The target is dehydrogenase/reductase SDR family member 6, an enzyme of the short-chain dehydrogenase/reductase family. Its site combines a hydrophobic patch with neighboring loops and helices, and the binder is a 67-residue minibinder. All structures here are computed rather than measured, so read every effect on binding as a prediction.

Target sequence: SMGRLDGKVILLSAAAQGIGRAAALAFAKEGAKVIATDINKSKLQELEEYYGIQTRVLDVTNKEQIENLAKEIEKIDVLCNVAGFVHHGTILECEETDWDFSMNVNIRSMYLMIKTFLPKMLTQKSGNIINMSSVASSIKGVVNRCVYSTSKAAVIGLTKSVAADFIEQGIRCNCICPGTVDTPSLQERIQARPNPEQALEDFLARQKTGRMATAEEVAQLFVYLASDESAYMTGNQLIIDGGWSL

Starting binder: DEEQEAVKQRLFRELLKMMADGATEEQLRAFIRQAKADGASKSAIRTLRYWLAWWKNGADGEIEDED

Here is the predicted structure of the unmutated complex.
Amino acid sequence: SMGRLDGKVILLSAAAQGIGRAAALAFAKEGAKVIATDINKSKLQELEEYYGIQTRVLDVTNKEQIENLAKEIEKIDVLCNVAGFVHHGTILECEETDWDFSMNVNIRSMYLMIKTFLPKMLTQKSGNIINMSSVASSIKGVVNRCVYSTSKAAVIGLTKSVAADFIEQGIRCNCICPGTVDTPSLQERIQARPNPEQALEDFLARQKTGRMATAEEVAQLFVYLASDESAYMTGNQLIIDGGWSL
Amino acid sequence: DEEQEAVKQRLFRELLKMMADGATEEQLRAFIRQAKADGASKSAIRTLRYWLAWWKNGADGEIEDED
Repeated sequence: SMGRLDGKVILLSAAAQGIGRAAALAFAKEGAKVIATDINKSKLQELEEYYGIQTRVLDVTNKEQIENLAKEIEKIDVLCNVAGFVHHGTILECEETDWDFSMNVNIRSMYLMIKTFLPKMLTQKSGNIINMSSVASSIKGVVNRCVYSTSKAAVIGLTKSVAADFIEQGIRCNCICPGTVDTPSLQERIQARPNPEQALEDFLARQKTGRMATAEEVAQLFVYLASDESAYMTGNQLIIDGGWSL
Repeated sequence: DEEQEAVKQRLFRELLKMMADGATEEQLRAFIRQAKADGASKSAIRTLRYWLAWWKNGADGEIEDED
């Protein structure tokens, strides 16, 4: 194949739906060998029909599961940490249980994944790590995103730290910071709100373009960052938000 | 307390096993309802509901209202 990712082995989390699913499909279409992981076995299995994708059920907050997966993977060129969870609320509404869950999923998981897989990349003297952050982070204050924004700001810090510490050993580390992305899950959540029409209008108003990004638009940025085309990029927070954060 | 934490971890482990084994959404919701009926703490139930939301919708998940 003449794909942009020919021969690359890519491991990604949260691949069963949304942006992660779009990225897994885009990676495989470009010739990568994709190891797609998620906690949702039934949705994850839907990916097995696509050439180049193998699946593994994985809870990225579980250190033992991550370490066991690492024993099964001999080579890894790209690690994509996509898993995340959006808590809605202010600091007064965010209880410790809400805080702990969000921090565990959104940032501790990336720490565990990187710590487990980075040694393989160092042995290869080559590796590429792509983390999913958000505009709702240190980039822009977004109402009702207290713990979410805190955790996603931490992802930016983690990204820059790994890049700085390991650049001389052939490691790149970047993060993607989307705005609002139109996924079937987001549409379902909008319809579950007390006033779905108002909820949709609120999400659309974020972007002056008048539309949300597609999952495929974000996936193409993942492809670029995974490819050798981006070899000179490291330590970056890449905003893809339709101008929301301007 | 240690006993409540042990119950929470057991319930948590069981729910995640059900997810790994391919349980349906209805089966997962029934498990959480049974845990509540069996007297699991509010904190335990809230955590289980977070796992369900994350399982169902990933990054777009939102915790459902508690009873």

The binder engages mainly through helix 3 and the loop after it. Its Y50, W51, W54 and W55 cover the patch formed by target I39, F85, F101 and V105, while its R46 pairs with target D98 at the edge. The loop runs past target V86 toward S185 and R189. Each candidate is made from the baseline, the best design so far, and compared with it.

## Candidate 1: N57H + G58V

Binder N57 ends helix 3, resting against target S185 and hydrogen bonding to it. G58 begins the binder's loop and only grazes target Q17, G84 and F85. The short version for N57H + G58V: predicted binding is worse, and the start remains the baseline.

H57 turns to target A14 and Q17 and hydrogen bonds to target D38, while V58 finds little to touch. Binder W55, K56 and D60 lose hydrogen bonds involving the backbone. The turn out of the helix may be distorted, though either substitution could be responsible.

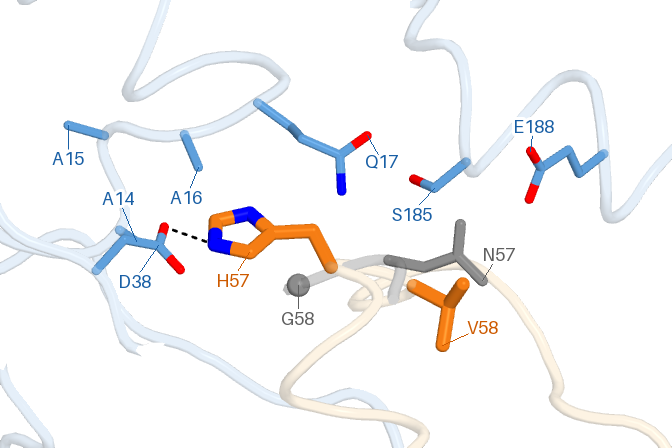
N57H + G58V near target A14, Q17, D38 and S185, with old side chains gray, new ones orange and target residues blue. Dashes in these pictures mark polar contacts in a single prediction; a bond that most other predictions lack is treated as absent in the text.

## Candidate 2: Y50M + N57Y

In helix 3, binder Y50 lies against target F85, D98 and F101 and hydrogen bonds to D98, while binder N57 engages target S185. The predicted effect of Y50M + N57Y on binding is strongly positive, and the pair is carried forward.

M50 keeps the same neighbors and Y57 still leans on target S185, but both positions give up their hydrogen bonds. Flexible methionine may fit the phenylalanines more comfortably, and tyrosine may cover more surface at the helix end. Neither can be credited alone.

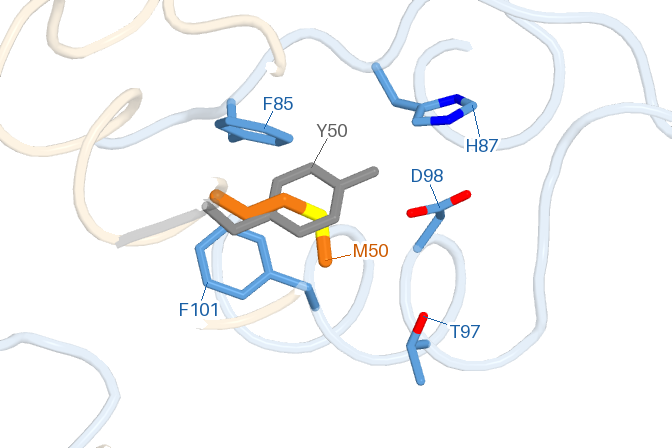
Y50M among target F85, H87, T97, D98 and F101.

## Candidate 3: M50V

Binder M50 now spans target F85, D98 and F101. The M50V variant is dropped, as it is predicted to bind worse.

Valine still meets both phenylalanines but falls short of target D98. Binder R46 also loses its packing against that aspartate, and binder G61 its backbone hydrogen bond to target V86. A short, beta-branched residue probably fills this space less well, and it is less at home in a helix.

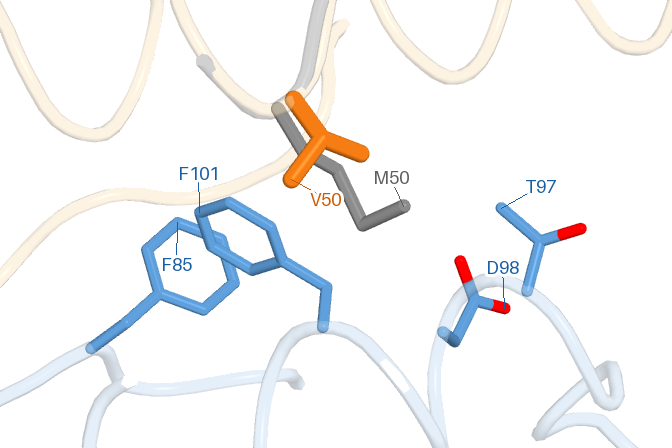
M50V beside target F85, T97, D98 and F101.

## Candidate 4: A20L + I63N

Binder A20, in helix 1, brushes target K41 and V57, and binder I63, in the loop, just reaches target F85. The short version for A20L + I63N: no change in binding is expected, so neither is kept.

L20 settles against target V57. N63 contacts target H87 and H88 and hydrogen bonds to the H88 backbone. These peripheral contacts may be too exposed to add much, or the substitutions may offset each other.

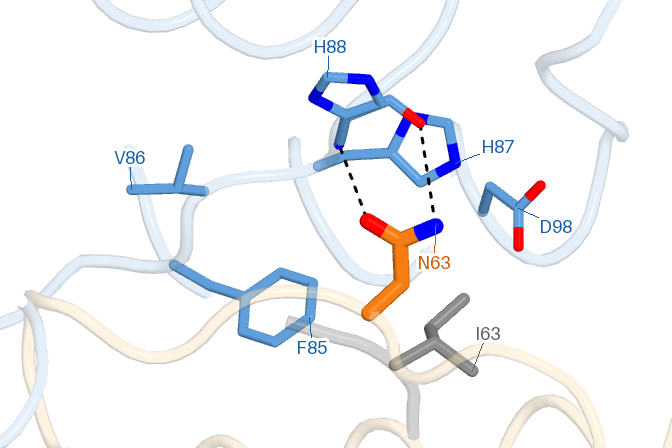
I63N with target F85, V86, H87 and H88.

## Candidate 5: E62G

In the binder's loop, E62 lies along target V86 and R189 and forms a salt bridge with the arginine. The computed effect of E62G on binding is neutral, and the baseline stands.

Glycine loses the salt bridge and keeps only glancing contact, while binder Y57 picks up target E188. Ion pairs at a surface often do little more than repay the cost of shedding water, which may be the case here.

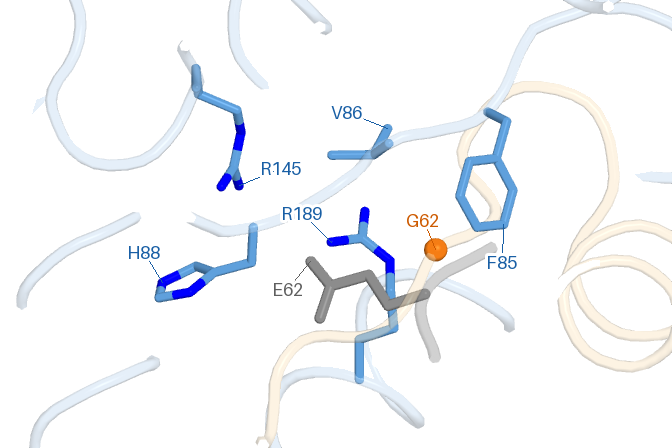
E62G near target F85, V86 and R189.

## Candidate 6: A53I

Binder A53, in helix 3, is only just within reach of target F85. The A53I variant brings no predicted gain or loss and is set aside.

Isoleucine makes proper contact with that ring, and binder I63 gains target H87. There is room for a larger hydrophobic side chain, but the contacts do not explain why filling it earns nothing.

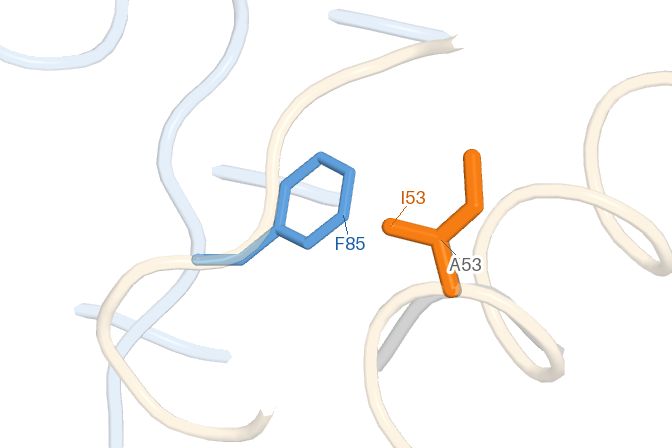
A53I next to target F85.

## Candidate 7: K56M + E62A

Binder K56, late in helix 3, hydrogen bonds through its backbone to target Q17, and binder E62 engages target V86 and R189. For K56M + E62A, the short version is weaker predicted binding, so the baseline stays.

The binder shifts on the target. M56 keeps the backbone bond, A62 ends up against target V181, and binder G61 loses its bond to target V86. Since removing the glutamate was tolerated in E62G, the missing salt bridge is an unlikely sole cause. The altered placement may matter more.

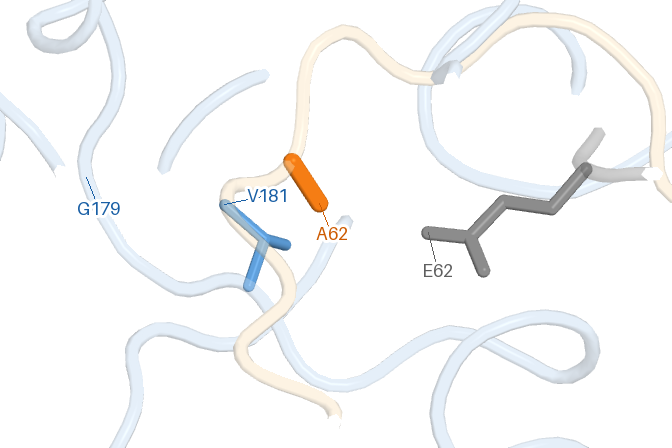
E62A near target G179 and V181, with the old binder superimposed on the new pose.

## Candidate 8: A59G

Binder A59 sits in the loop against target G84. The modeled effect of A59G on binding is neutral, and alanine stays.

Glycine scarcely meets target G84, so the methyl group seems to contribute little. The backbone bond from binder G61 to target V86 disappears here too, which cautions against blaming that loss alone for the earlier setbacks.

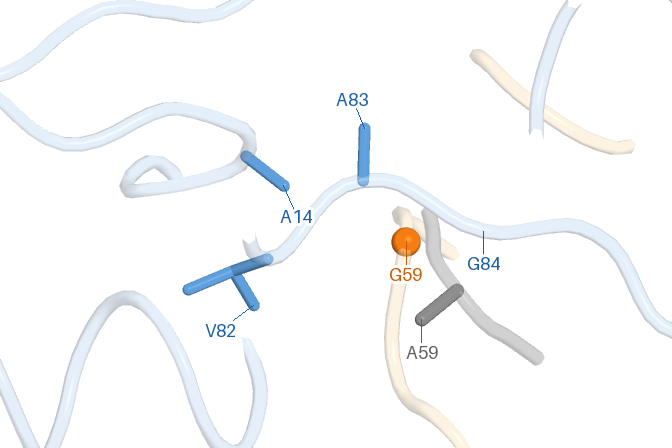
A59G with target A14, V82, A83 and G84.

## Candidate 9: W54I

Binder W54, in helix 3, occupies the middle of the hydrophobic patch. It touches target I39, V60, T61, F85, F101 and V105 and hydrogen bonds to the backbone of target G84. The W54I variant is a keeper: it is predicted to bind better and becomes the baseline.

Isoleucine retains target I39, F85, F101 and V105 and gives up the rest. Binder L16, S43 and T47 now reach target I39, T97 and F101, respectively, although binder W55 slips off I39. The bulky indole may have been propping the surfaces apart, so that a smaller hydrophobic residue lets the helices settle closer.

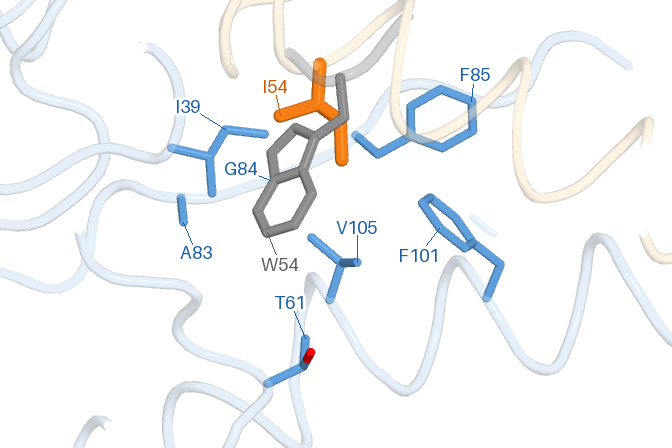
W54I amid target I39, T61, G84, F85, F101 and V105.

## Candidate 10: K56M

In this baseline, binder K56 only skims target Q17 and K43. The short version for K56M alone: predicted binding is unchanged, and lysine stays.

Methionine is just as detached, and binder D60 loses a hydrogen bond to target T183. This side chain appears to matter little. That points toward E62A or the combination in candidate 7, though the baseline has changed since then.

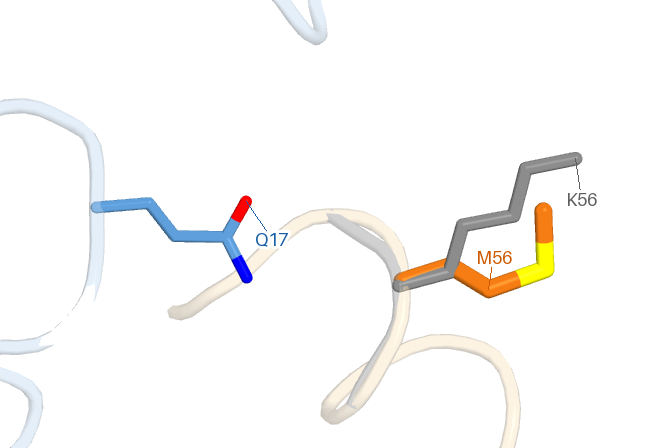
K56M beside target Q17.

## Candidate 11: G22L

Binder G22, in the loop after helix 1, makes faint contact with target K41 and S42. The expected effect of G22L on binding is neutral, so it is not carried forward.

Leucine rests against both residues, and the bond from binder D60 to target T183 again goes. A lysine and a serine make a polar surface, which probably offers leucine little hydrophobic reward.

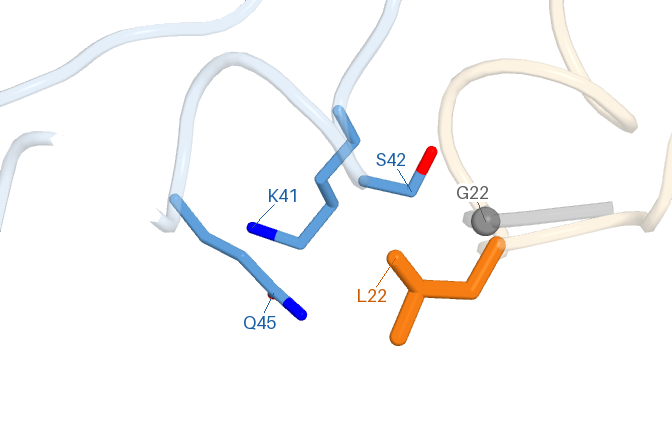
G22L near target K41, S42 and Q45.

## Candidate 12: R46K

Binder R46, in helix 3, lies against target D98 and forms a salt bridge with it. The R46K variant shows neither gain nor loss in computed binding, and arginine remains.

Lysine reproduces both the contact and the salt bridge. So conservative an exchange suggests that the guanidinium group is dispensable, but says nothing about the charge itself.

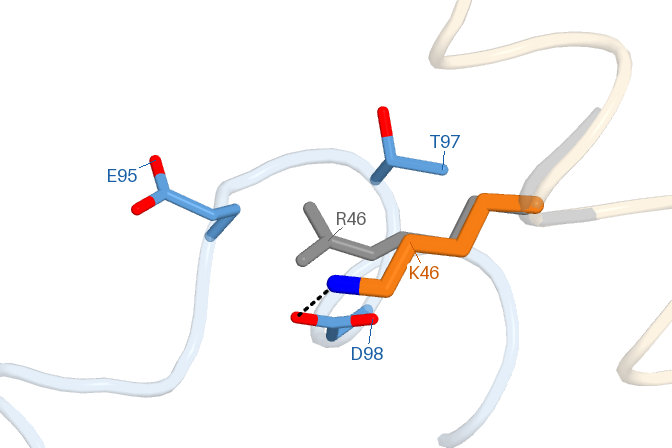
R46K with target E95, T97 and D98.

## Candidate 13: G61A

Binder G61, in the loop after helix 3, has only marginal contact with target V86 in the current baseline. The short version for G61A: better predicted binding, and a new baseline.

A61 makes the backbone hydrogen bond to target V86 that comes and goes with glycine. Binder Y57 gains contact with target P184 and a backbone bond to target S185, and binder W55 returns to target I39. Some loop contacts go, including the salt bridge from binder E62 to target R189. Alanine restricts the backbone, so it plausibly steadies the loop in a shape that suits the target.

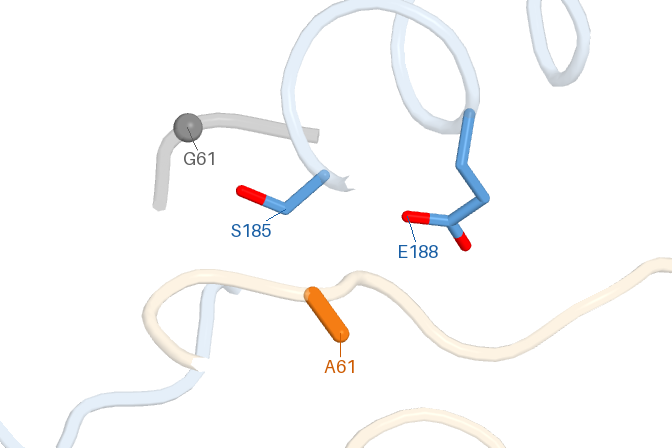
G61A with target S185 and E188, the old binder overlaid on the new pose.

## Candidate 14: M19I

Binder M19 reaches from helix 1 to target I39. The predicted effect of M19I on binding is negative, and methionine is retained.

Isoleucine still touches target I39, but binder L16 and W55 no longer do. Branching close to the backbone may disturb the way these neighbors gather around it, so the cost seems to lie beyond the substituted residue's own contact.

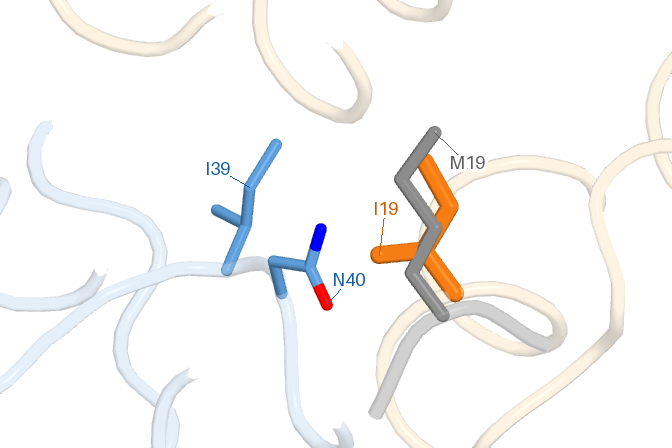
M19I beside target I39 and N40.

## Candidate 15: W55Q + A61V

Binder W55, in helix 3, covers target I39 and N40 and hydrogen bonds through its backbone to target Q17 and N40. Binder A61 pairs with the backbone of target V86. The W55Q + A61V variant is dropped, with far worse predicted binding.

Q55 keeps the backbone bonds and its contact with target N40 but leaves target I39, as does binder M19. V61 loses the bond to target V86 and moves against target S185. Uncovering a hydrophobic residue and displacing the loop could both be costly, and their shares cannot be separated.

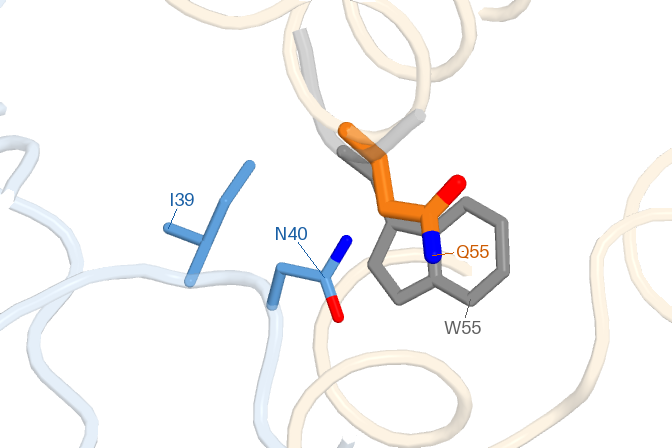
W55Q next to target I39 and N40.

## Candidate 16: G22Y + A61L

Binder G22 hovers at the edge of target K41 and S42, and binder A61 holds its backbone bond to target V86. In short, G22Y + A61L is expected to bind worse, and the baseline is unchanged.

Y22 lies across target K41, S42 and Q45 and hydrogen bonds to Q45. The binder shifts, however, and L61 loses the bond to target V86, while binder W55 and Y57 leave target I39 and P184, respectively. Bulk at binder position 22 was tolerated in G22L, so L61 is the likelier culprit, although it is not tested alone.

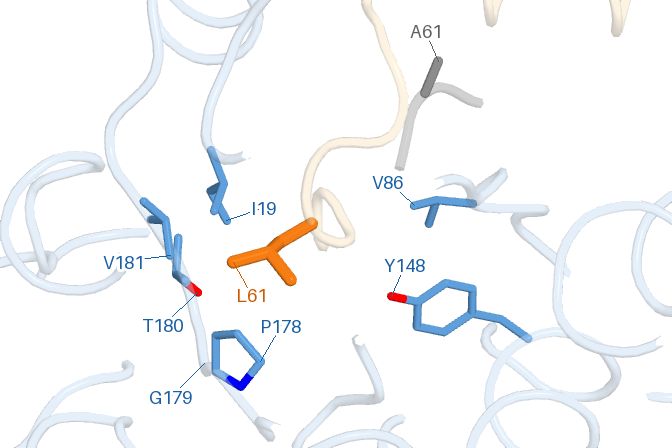
A61L near target V86, Y148, P178 and V181, with the old binder superimposed on the new pose.

## Candidate 17: R46N

Binder R46 still leans on target D98 and forms its salt bridge. The R46N variant gives no gain and no loss in predicted binding, so the baseline keeps arginine.

Asparagine has no consistent contact with the target. Elsewhere, binder E62 gains target H88 and binder M19 loses target I39. Together with R46K, this suggests that the salt bridge at the rim contributes little.

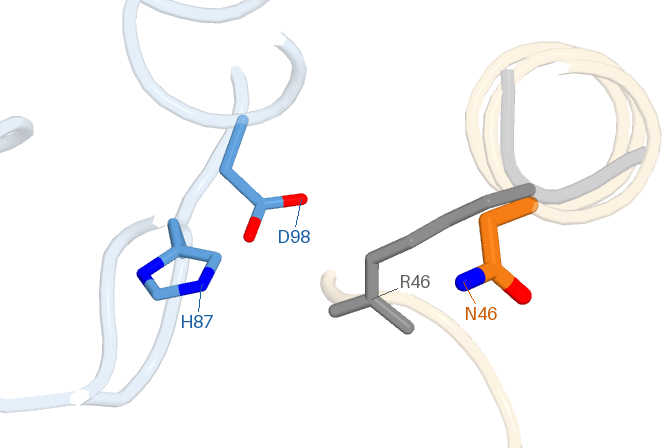
R46N near target H87 and D98.

## The resulting design

The best design carries Y50M + W54I + N57Y + G61A. It is predicted to bind far better than the start, and its interface is modeled with confidence.

Final binder: DEEQEAVKQRLFRELLKMMADGATEEQLRAFIRQAKADGASKSAIRTLRMWLAIWKYGADAEIEDED

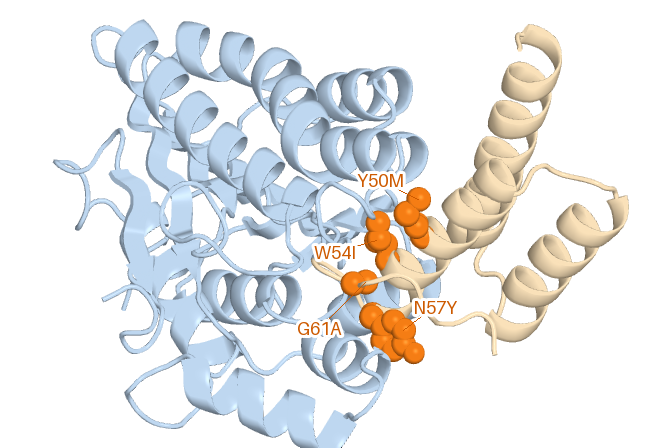
The whole final complex, with the target pale blue, the binder pale orange and side chains that differ from the start as orange spheres.

The predictions favor a well-fitted hydrophobic face over target I39, F85, F101 and V105. At binder position 50 that means the reach of methionine over valine, while at 54 compact isoleucine does better than tryptophan. Binder W51, never varied, shares this face, and binder L16, M19 and W55 close around target I39. Methionine is preferred to isoleucine at 19, and a large aromatic at 55 looks worth keeping, though that evidence comes from a paired substitution.

Toward the loop, the predictions favor tyrosine at binder position 57, against target P184, S185 and E188, with the caveat that it arrives together with M50. At binder position 61 they favor alanine, whose backbone pairs with target V86. Candidates with valine or leucine there fare worse, as do N57H + G58V and K56M + E62A, so avoid crowding or rerouting this loop. The salt bridges from binder positions 46 and 62 each appear dispensable, and added contacts at 20, 22, 53 and 63 bring no predicted benefit. What the models reward is a snug hydrophobic core and a small residue at binder position 61 that lets the loop meet the target backbone.